Engineer: The target is an ABM domain-containing protein: MTIAGVSPGSGSQARSEQSNGGLPMKHYAMSTRTISDAINTSGLLVVAQWEAKEGEADKVAAILDSFLPEAQKDPGTKLFLIGRGKDNPAQFLFYELFQDEAAFKAHAESAYFKTYIAEQALPLLAKRERTQYTLL

The starting binder is a nanobody: QVQLQESGGGLVQAGGSLRLSCAASGITVRSSILAWYRQTPGKQRERIAIIYLSGRIEYVDSVKGRFTISRDDAKNTMYLQMNSLIPEDTAVYYCNLIYDTGDTLKDFWGRGTQVTVSS

The predicted pose of the binder on its target:
């Protein structure tokens, strides 16, 4: 079953693809994959919680806007979501589903991870916790 | 019980030099991201120098060529050598150490040391 690709808005998706107003369109990682496919297969779930240093939250968000499409294109990624805290915008939640542990390792060793996460984002963080889970 | 102790700040004439030190206890500088920040009243704290986990060093343009960040793993201390000081360098300087295991990241700060550059 194919998820009807979650394109923002009906009919006039040009706003999400245009630089109108200068705001980038949020990415939905699974345009060619279905949520049913991601959920119905076993895999490795990785959950991370970040807190940005005081005054750095918007910079972290901007870095993650560049990072997210690269993580979502990674062939070992089944699902990759990043949420920003509604009550505390310095907090970020990562909900990442990989095919297996080898796929997660490839992601963590990738050039895009080194560029955006290791070099740009980590120095801006006050803390991070990352935990792995086996899907039930 | 991680502690960062800064030293070496003070009053200096324009054109002069200072070396700031940041001694770490309870954590090692070798396995950490190391940075110096500065803050003037009414402005946000600015990162001016960093040593990444890879060992790569980066400076903001305003201090490039005048300031040198370094570390001495044997003394568990990081340094900021500040040369050719100008009055615009007047600020409180903070050391920052980021410890990351790959799964857990925490940052630590010194209490700050005042640097005042007189013309």
């Amino acid at each position: 079953m194919t998820i009807a690709g979650v394109s923002p808005g009906s009919g006039s998706q040009a706003r999400s693809e245009q630089s109108n107003g200068g705001l980038p369109m949020k990415h939905y990682a699974m345009s060619t994959r279905t949520i049913s496919d991601a959920i119905n297969t076993s895999g490795l779930l990785v959950v991370a919680q970040w807190e940005a240093k005081e005054g750095e939250a918007d910079k972290v968000a901007a870095i993650l806007d560049s990072f997210l499409p690269e993580a979502q294109k990674d062939p070992g990624t089944k699902l990759f979501l990043i949420g920003r805290g509604k009550d505390n915008p310095a907090q970020f939640l990562f909900y990442e589903l990989f095919q297996d542990e080898a796929a997660f390792k490839a992601h963590a060793e990738s050039a895009y991870f080194k560029t955006y996460i290791a070099e740009q984002a980590l120095p801006l963080l006050a803390k991070r916790e990352r935990t792995q889970y086996t899907l039930l | 019980q991680v502690q960062l102790q800064e030293s070496g700040g003070g009053l200096v004439q324009a054109g002069g030099s200072l070396r700031l030190s940041c001694a770490a206890s309870g954590i090692t500088v070798r396995s950490s991201i190391l940075a110096w920040y500065r803050q003037t009243p009414g402005k946000q704290r600015e990162r001016i120098a960093i040593i990444y986990l890879s060992g790569r060093i980066e400076y903001v343009d305003s201090v490039k060529g005048r300031f040198t960040i370094s570390r001495d793993d044997a003394k568990n201390t990081m340094y900021l050598q500040m040369n050719s000081l100008i009055p615009e360098d007047t600020a409180v300087y903070y050391c920052n150490l980021i410890y990351d295991t790959g799964d857990t990241l925490k940052d630590f700060w010194g209490r700050g040391t005042q640097v005042t550059v007189s013309s």

Where do they meet?

Analyst: At target Lys53 and the helix-to-strand stretch from Glu119 to Arg130. The binder's CDR2 meets the helix, while CDR3 pairs with the strand, backbone to backbone. Numbering is sequential along each chain, not an antibody scheme. All structures and binding changes are computed, not measured in a lab. Each design modifies the reference, the best binder so far.

Engineer: Binder Asp100 and Asp103 form salt bridges with target Arg128 and Arg130. Binding after D100W and D103K?

Analyst: Far down in the prediction, with no reliable pose. Removing two acids and putting lysine near the arginines probably spoils the charge match.

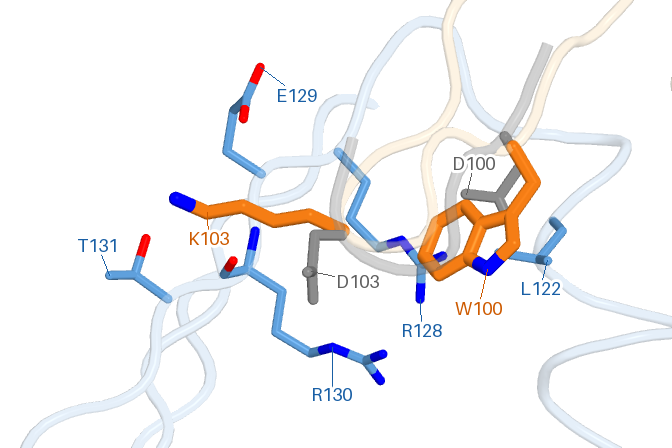
D100W and D103K overlaid on the earlier pose, with old side chains gray, new ones orange, and target residues, including Arg128 and Arg130, blue. Here and below, any dashes link polar atoms that lie close in one sampled model; some don't hold up in repeat predictions, and the text doesn't count them.

Engineer: Binder Ile50 rests on target Pro123, and binder Arg56 pairs with target Glu119. Do I50P and R56Y damage the interface?

Analyst: Yes, predicted binding suffers badly, and placement is uncertain. Proline may distort the binder's strand, while tyrosine cannot keep the salt bridge.

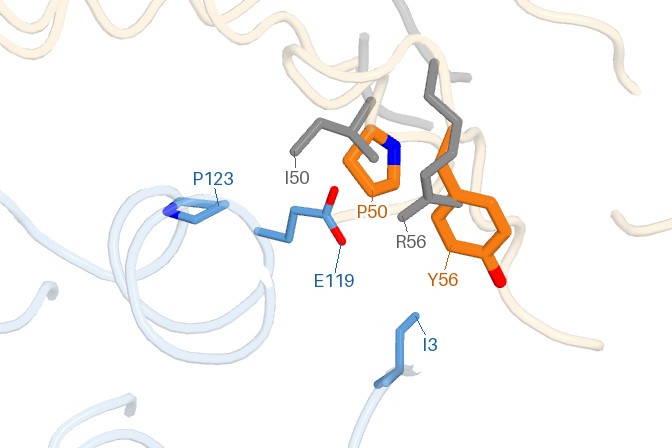
I50P and R56Y near target Glu119 and Pro123.

Engineer: Binder Ile33, in CDR1, grazes target Leu122 and Pro123. Binder Leu105 nestles among target Leu122, Leu125, Lys127 and Arg128. Does the I33P, L105T design bind less well?

Analyst: Yes, far less well as modelled, with no dependable pose. Threonine may fill leucine's niche poorly, or proline may disturb CDR1.

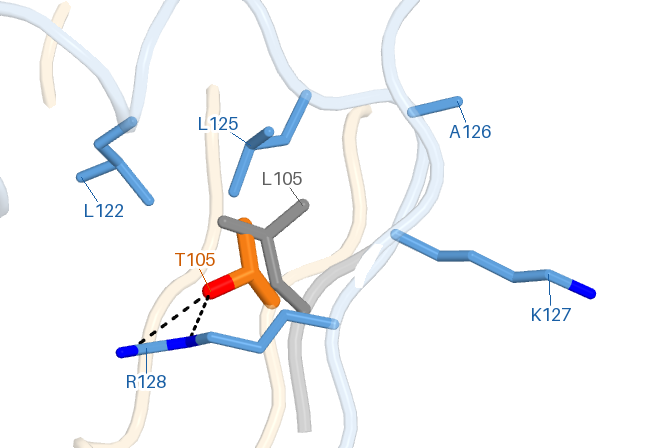
L105T among target Leu122, Leu125 and Arg128.

Engineer: Binder Asp107 touches target Lys53 and pairs backbones with target Ala126. Which way does binding move with D107W plus L105Q in that niche?

Analyst: Sharply downward in the prediction, leaving the contacts uncertain. Polar glutamine may suit the niche badly, and tryptophan may crowd the strand.

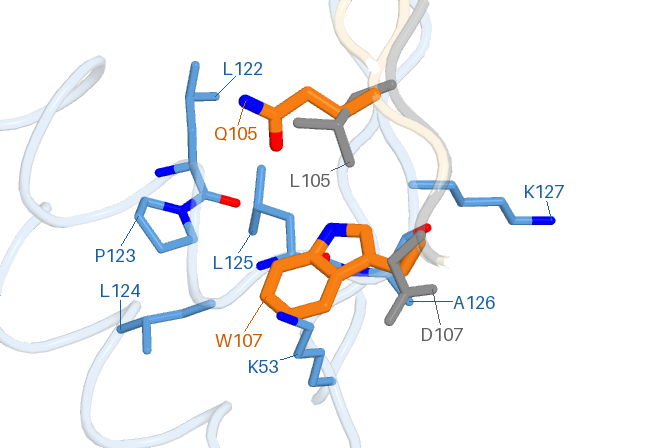
L105Q and D107W on the earlier pose, near target Lys53, Leu122 and Ala126.

Engineer: Binding after D100W and D107V, replacing the acids beside target Arg128 and Lys53?

Analyst: Predicted to be far down, with no clear placement. The lost salt bridge to Arg128 is a plausible cause, though valine may contribute.

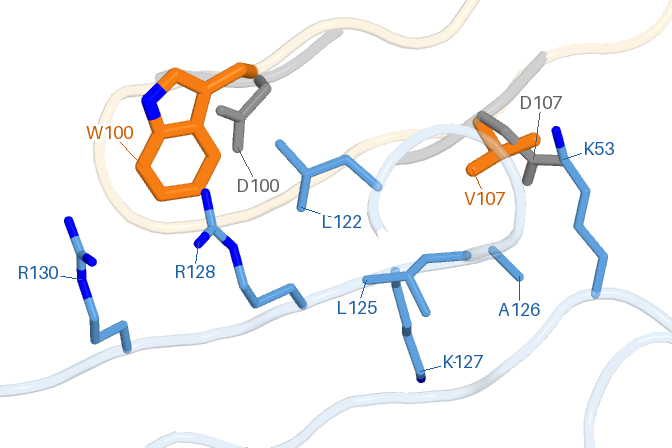
D100W and D107V on the earlier pose, near target Arg128 and Lys53.

Engineer: Binder Asp103 pairs with target Arg130, and binder Thr104 hydrogen-bonds to target Glu129. Do D103V and T104H harm the interface?

Analyst: Yes, binding is expected to suffer greatly. No trustworthy pose emerges, but both substitutions could disrupt polar contacts along the strand.

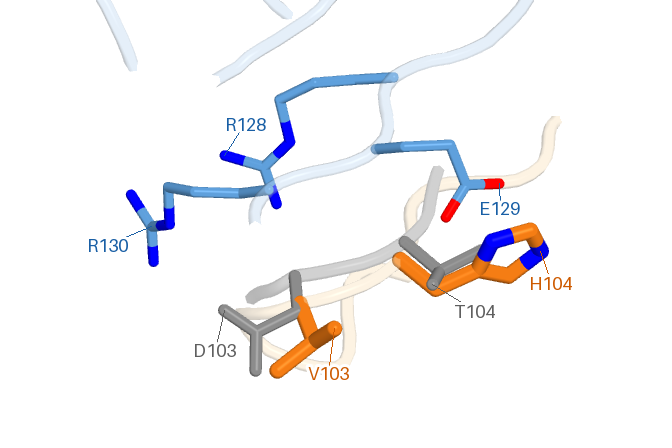
D103V and T104H beside target Glu129 and Arg130.

Engineer: Binder Ile98 lies against target Pro123. Does I98V bind less well than the reference?

Analyst: No, it is predicted to bind better and becomes the reference. Valine only brushes target Lys53, Leu122 and Pro123, but binder Ile33 and Asp103 gain packing against target Leu122 and Arg130, respectively. A smaller side chain may let its neighbours settle closer.

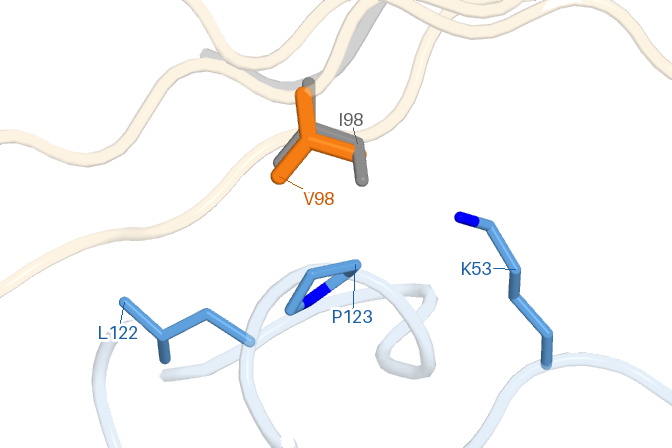
I98V near target Lys53, Leu122 and Pro123.

Engineer: Binder Ser31 has no steady contact, and binder Lys106 skims target Ala126. Which direction does binding take with S31G and K106R?

Analyst: Upward in the prediction, so both carry forward. Binder Gly31 still has no steady partner, while Arg106 packs against target Lys127 and forms a salt bridge with target Glu129. Arginine's reach may explain the gain, though its effect is not isolated.

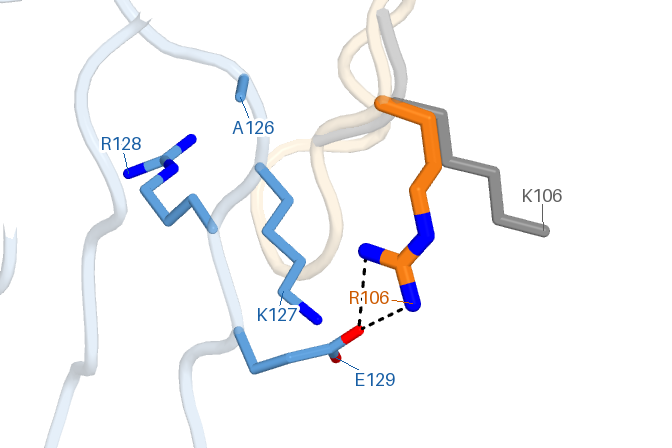
K106R near target Lys127 and Glu129, with the old binder laid onto the new pose.

Engineer: Binder Asn96 and Thr104 hydrogen-bond to target Lys53 and Glu129, respectively. Binding after N96G and T104H?

Analyst: Far down as computed, without a reliable pose. Glycine cannot supply the side-chain bond, and histidine may fit poorly in threonine's place.

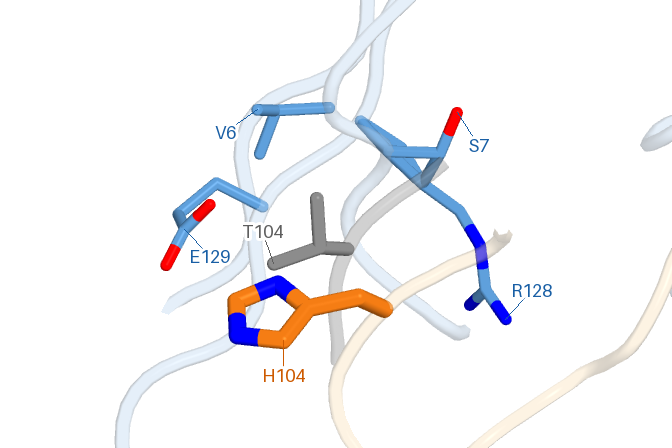
T104H near target Val6, Ser7 and Glu129.

Engineer: Binder Ile33 now presses on target Leu122 and Pro123. Does I33L damage the interface?

Analyst: Yes, predicted binding suffers. Leucine keeps only Pro123, and binder Tyr52 loses its packing there. Isoleucine's branching seems to fit this helix better.

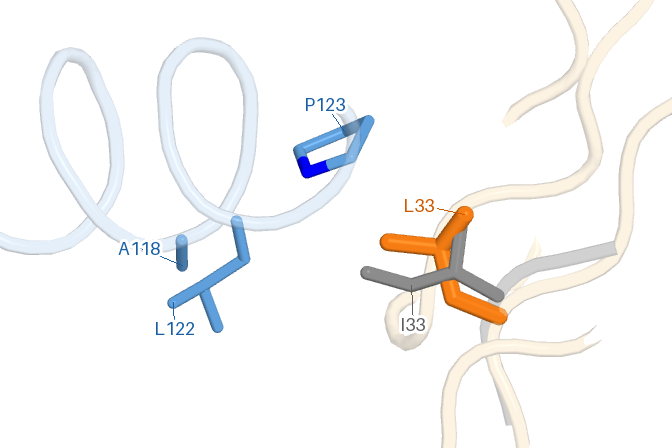
I33L beside target Leu122 and Pro123.

Engineer: In the reference, binder Ser54 hydrogen-bonds to target Glu119, and binder Asp100 pairs with target Arg128. Does the S54A, D100L design bind less well?

Analyst: Yes, far less well in the prediction. Its pose is unresolved, but neither nonpolar replacement can make the old bond, which probably matters.

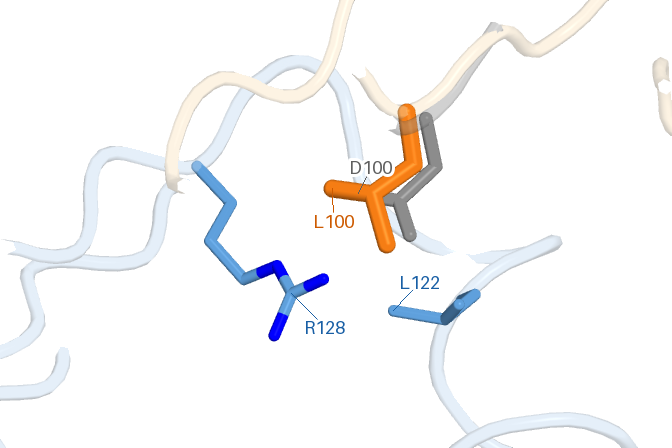
D100L on the earlier pose, near target Leu122 and Arg128.

Engineer: Which way does binding move with D107Q, at the contact with target Lys53 and Ala126?

Analyst: Predicted binding stays about flat, so the reference stands. Glutamine keeps the packing and backbone bond. Binder Tyr37 gains a hydrogen bond to target Lys53, while binder Arg106 loses its packing against target Lys127. The charge at 107 appears dispensable.

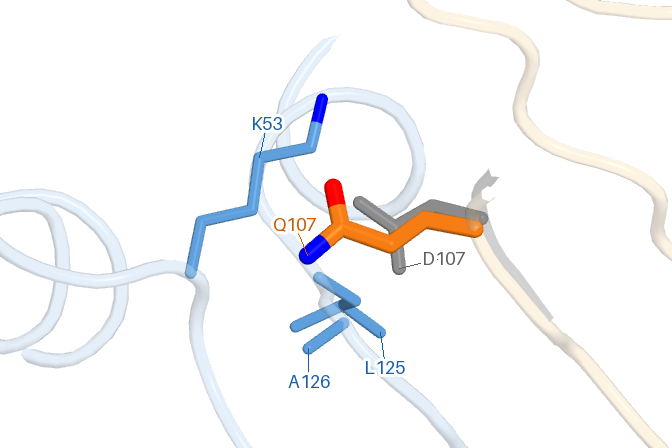
D107Q beside target Lys53 and Ala126.

Engineer: Binding after I33F and S54R, where the old residues meet target Leu122, Pro123 and Glu119?

Analyst: Far down as modelled. Phenylalanine keeps both helix contacts, but arginine trades the Glu119 bond for a glancing touch on target Lys114. Binder Arg106 also loses its packing against target Lys127. The added bulk may shift the fit.

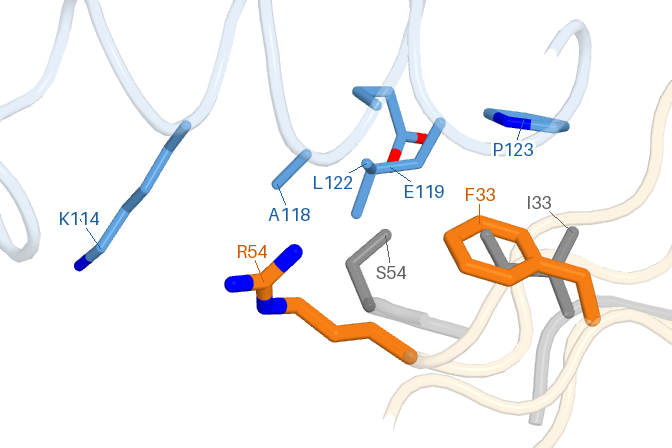
I33F and S54R near target Lys114, Glu119, Leu122 and Pro123.

Engineer: Binder Thr101 has no lasting contact, while binder Asp103 holds target Arg130 by backbone bond and salt bridge. Do T101N and D103N hurt the interface?

Analyst: No, they are predicted to benefit binding, and both join the reference. Binder Asn101 has no steady contact either, and Asn103 keeps only the backbone bond. The contacts do not explain the gain.

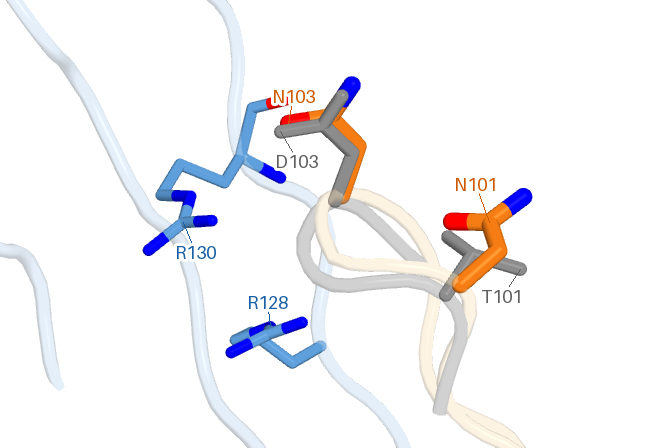
T101N and D103N near target Arg128 and Arg130.

Engineer: Binder Tyr52 lies on target Glu119 and Pro123, and binder Asn103 bonds to target Arg130. Does the Y52R, N103D design bind less well?

Analyst: Yes, far less well by prediction, with no settled pose. Earlier references tolerate Asp103, so suspicion falls on losing the aromatic ring.

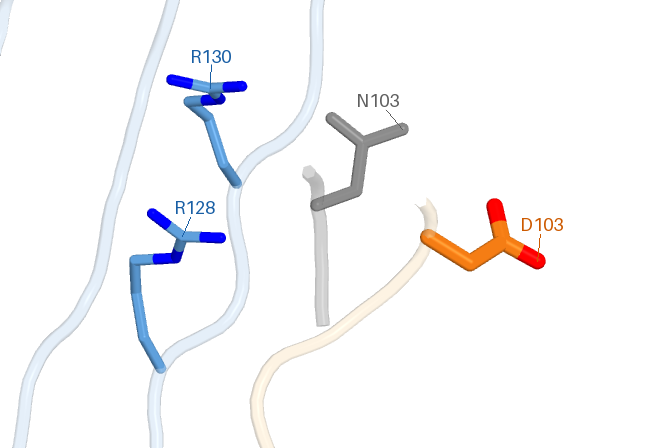
N103D on the earlier pose, near target Arg128 and Arg130.

Engineer: Binder Val98 brushes target Lys53, Leu122 and Pro123. Which direction does binding take with V98I plus N103D, opposite target Arg130?

Analyst: Downward in the prediction. Packing against Pro123 and the Arg130 salt bridge return, but binder Ile33 loses its packing against target Leu122. Isoleucine at 98 may hold that neighbour away, though either substitution could contribute.

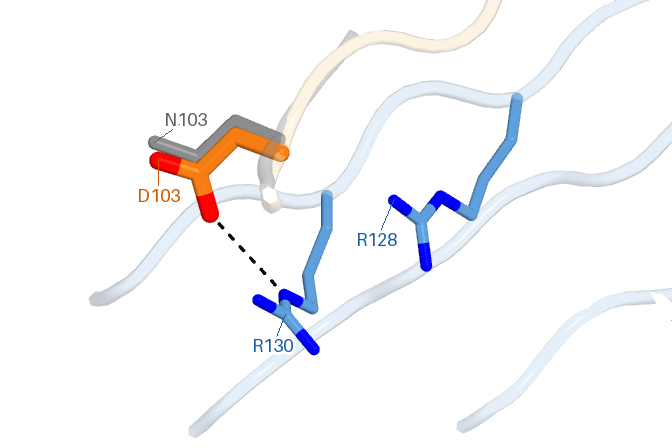
N103D beside target Arg128 and Arg130.

Engineer: Binding after Y52W and V98Q, where both old residues reach target Pro123?

Analyst: Far down as computed, and the placement is unreliable. Tryptophan may be too large, or glutamine too polar, for this patch.

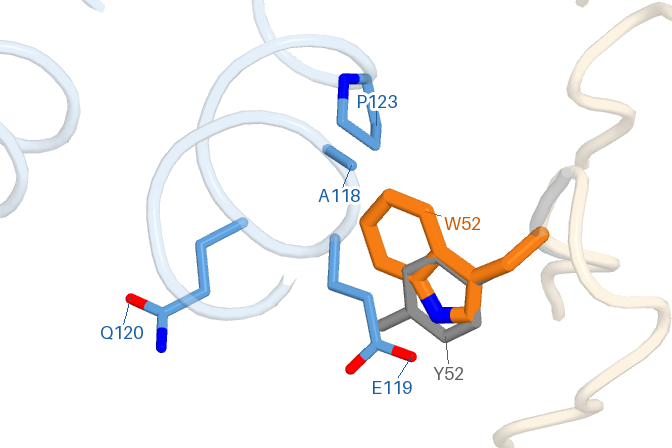
Y52W on the earlier pose, near target Glu119 and Pro123.

Engineer: Does D100R, replacing the acid paired with target Arg128, damage the interface?

Analyst: Yes, predicted binding suffers severely, with no credible pose. Repulsion probably replaces attraction, and every design lacking binder Asp100 fares far worse.

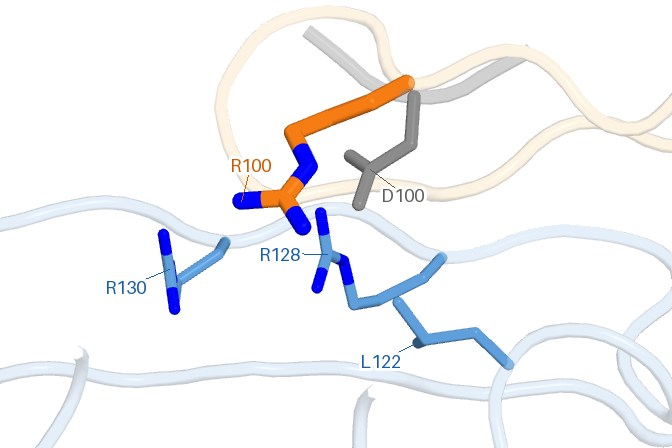
D100R on the earlier pose, near target Arg128 and Arg130.

Engineer: Which design is best overall?

Analyst: The one carrying S31G, I98V, T101N, D103N and K106R: QVQLQESGGGLVQAGGSLRLSCAASGITVRGSILAWYRQTPGKQRERIAIIYLSGRIEYVDSVKGRFTISRDDAKNTMYLQMNSLIPEDTAVYYCNLVYDNGNTLRDFWGRGTQVTVSS

It is predicted to bind far better than the start, with a confidently modelled interface.

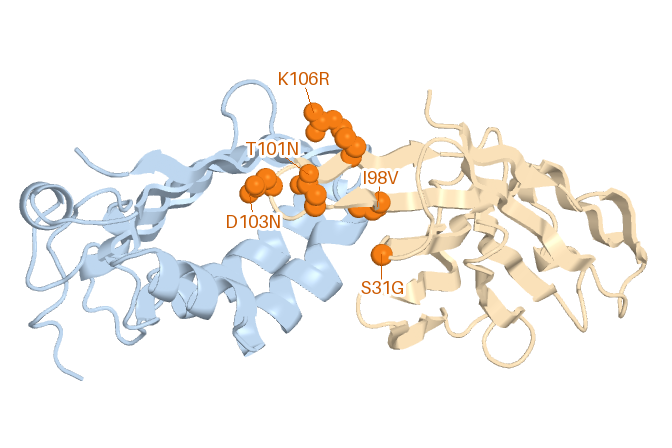
The final complex, with the target pale blue, the binder pale orange and side chains that differ from the start as orange spheres.

Engineer: What does this target want from a binder?

Analyst: The predictions favor a CDR3 whose backbone pairs with target Ala126, Arg128 and Arg130. Along it, they favor an acid at binder 100 for target Arg128, leucine at 105 for the hydrophobic niche, and Thr104 and Arg106 for target Glu129. Binder positions 103 and 107 accept neutral amides that preserve the backbone bonds.

Against target Leu122 and Pro123, they favor snug packing from binder Ile33, Ile50 and Tyr52, with a small valine at 98. Binder Arg56 supplies a positive charge for target Glu119, while binder Asn96, Asp107 and Trp109 surround target Lys53.

They most directly disfavor reversing the charge at binder 100 or using leucine at 33. Prolines at 33 or 50, polar residues at 105, histidine at 104 and extra bulk against the helix also look unfavorable, though that evidence comes only from paired substitutions.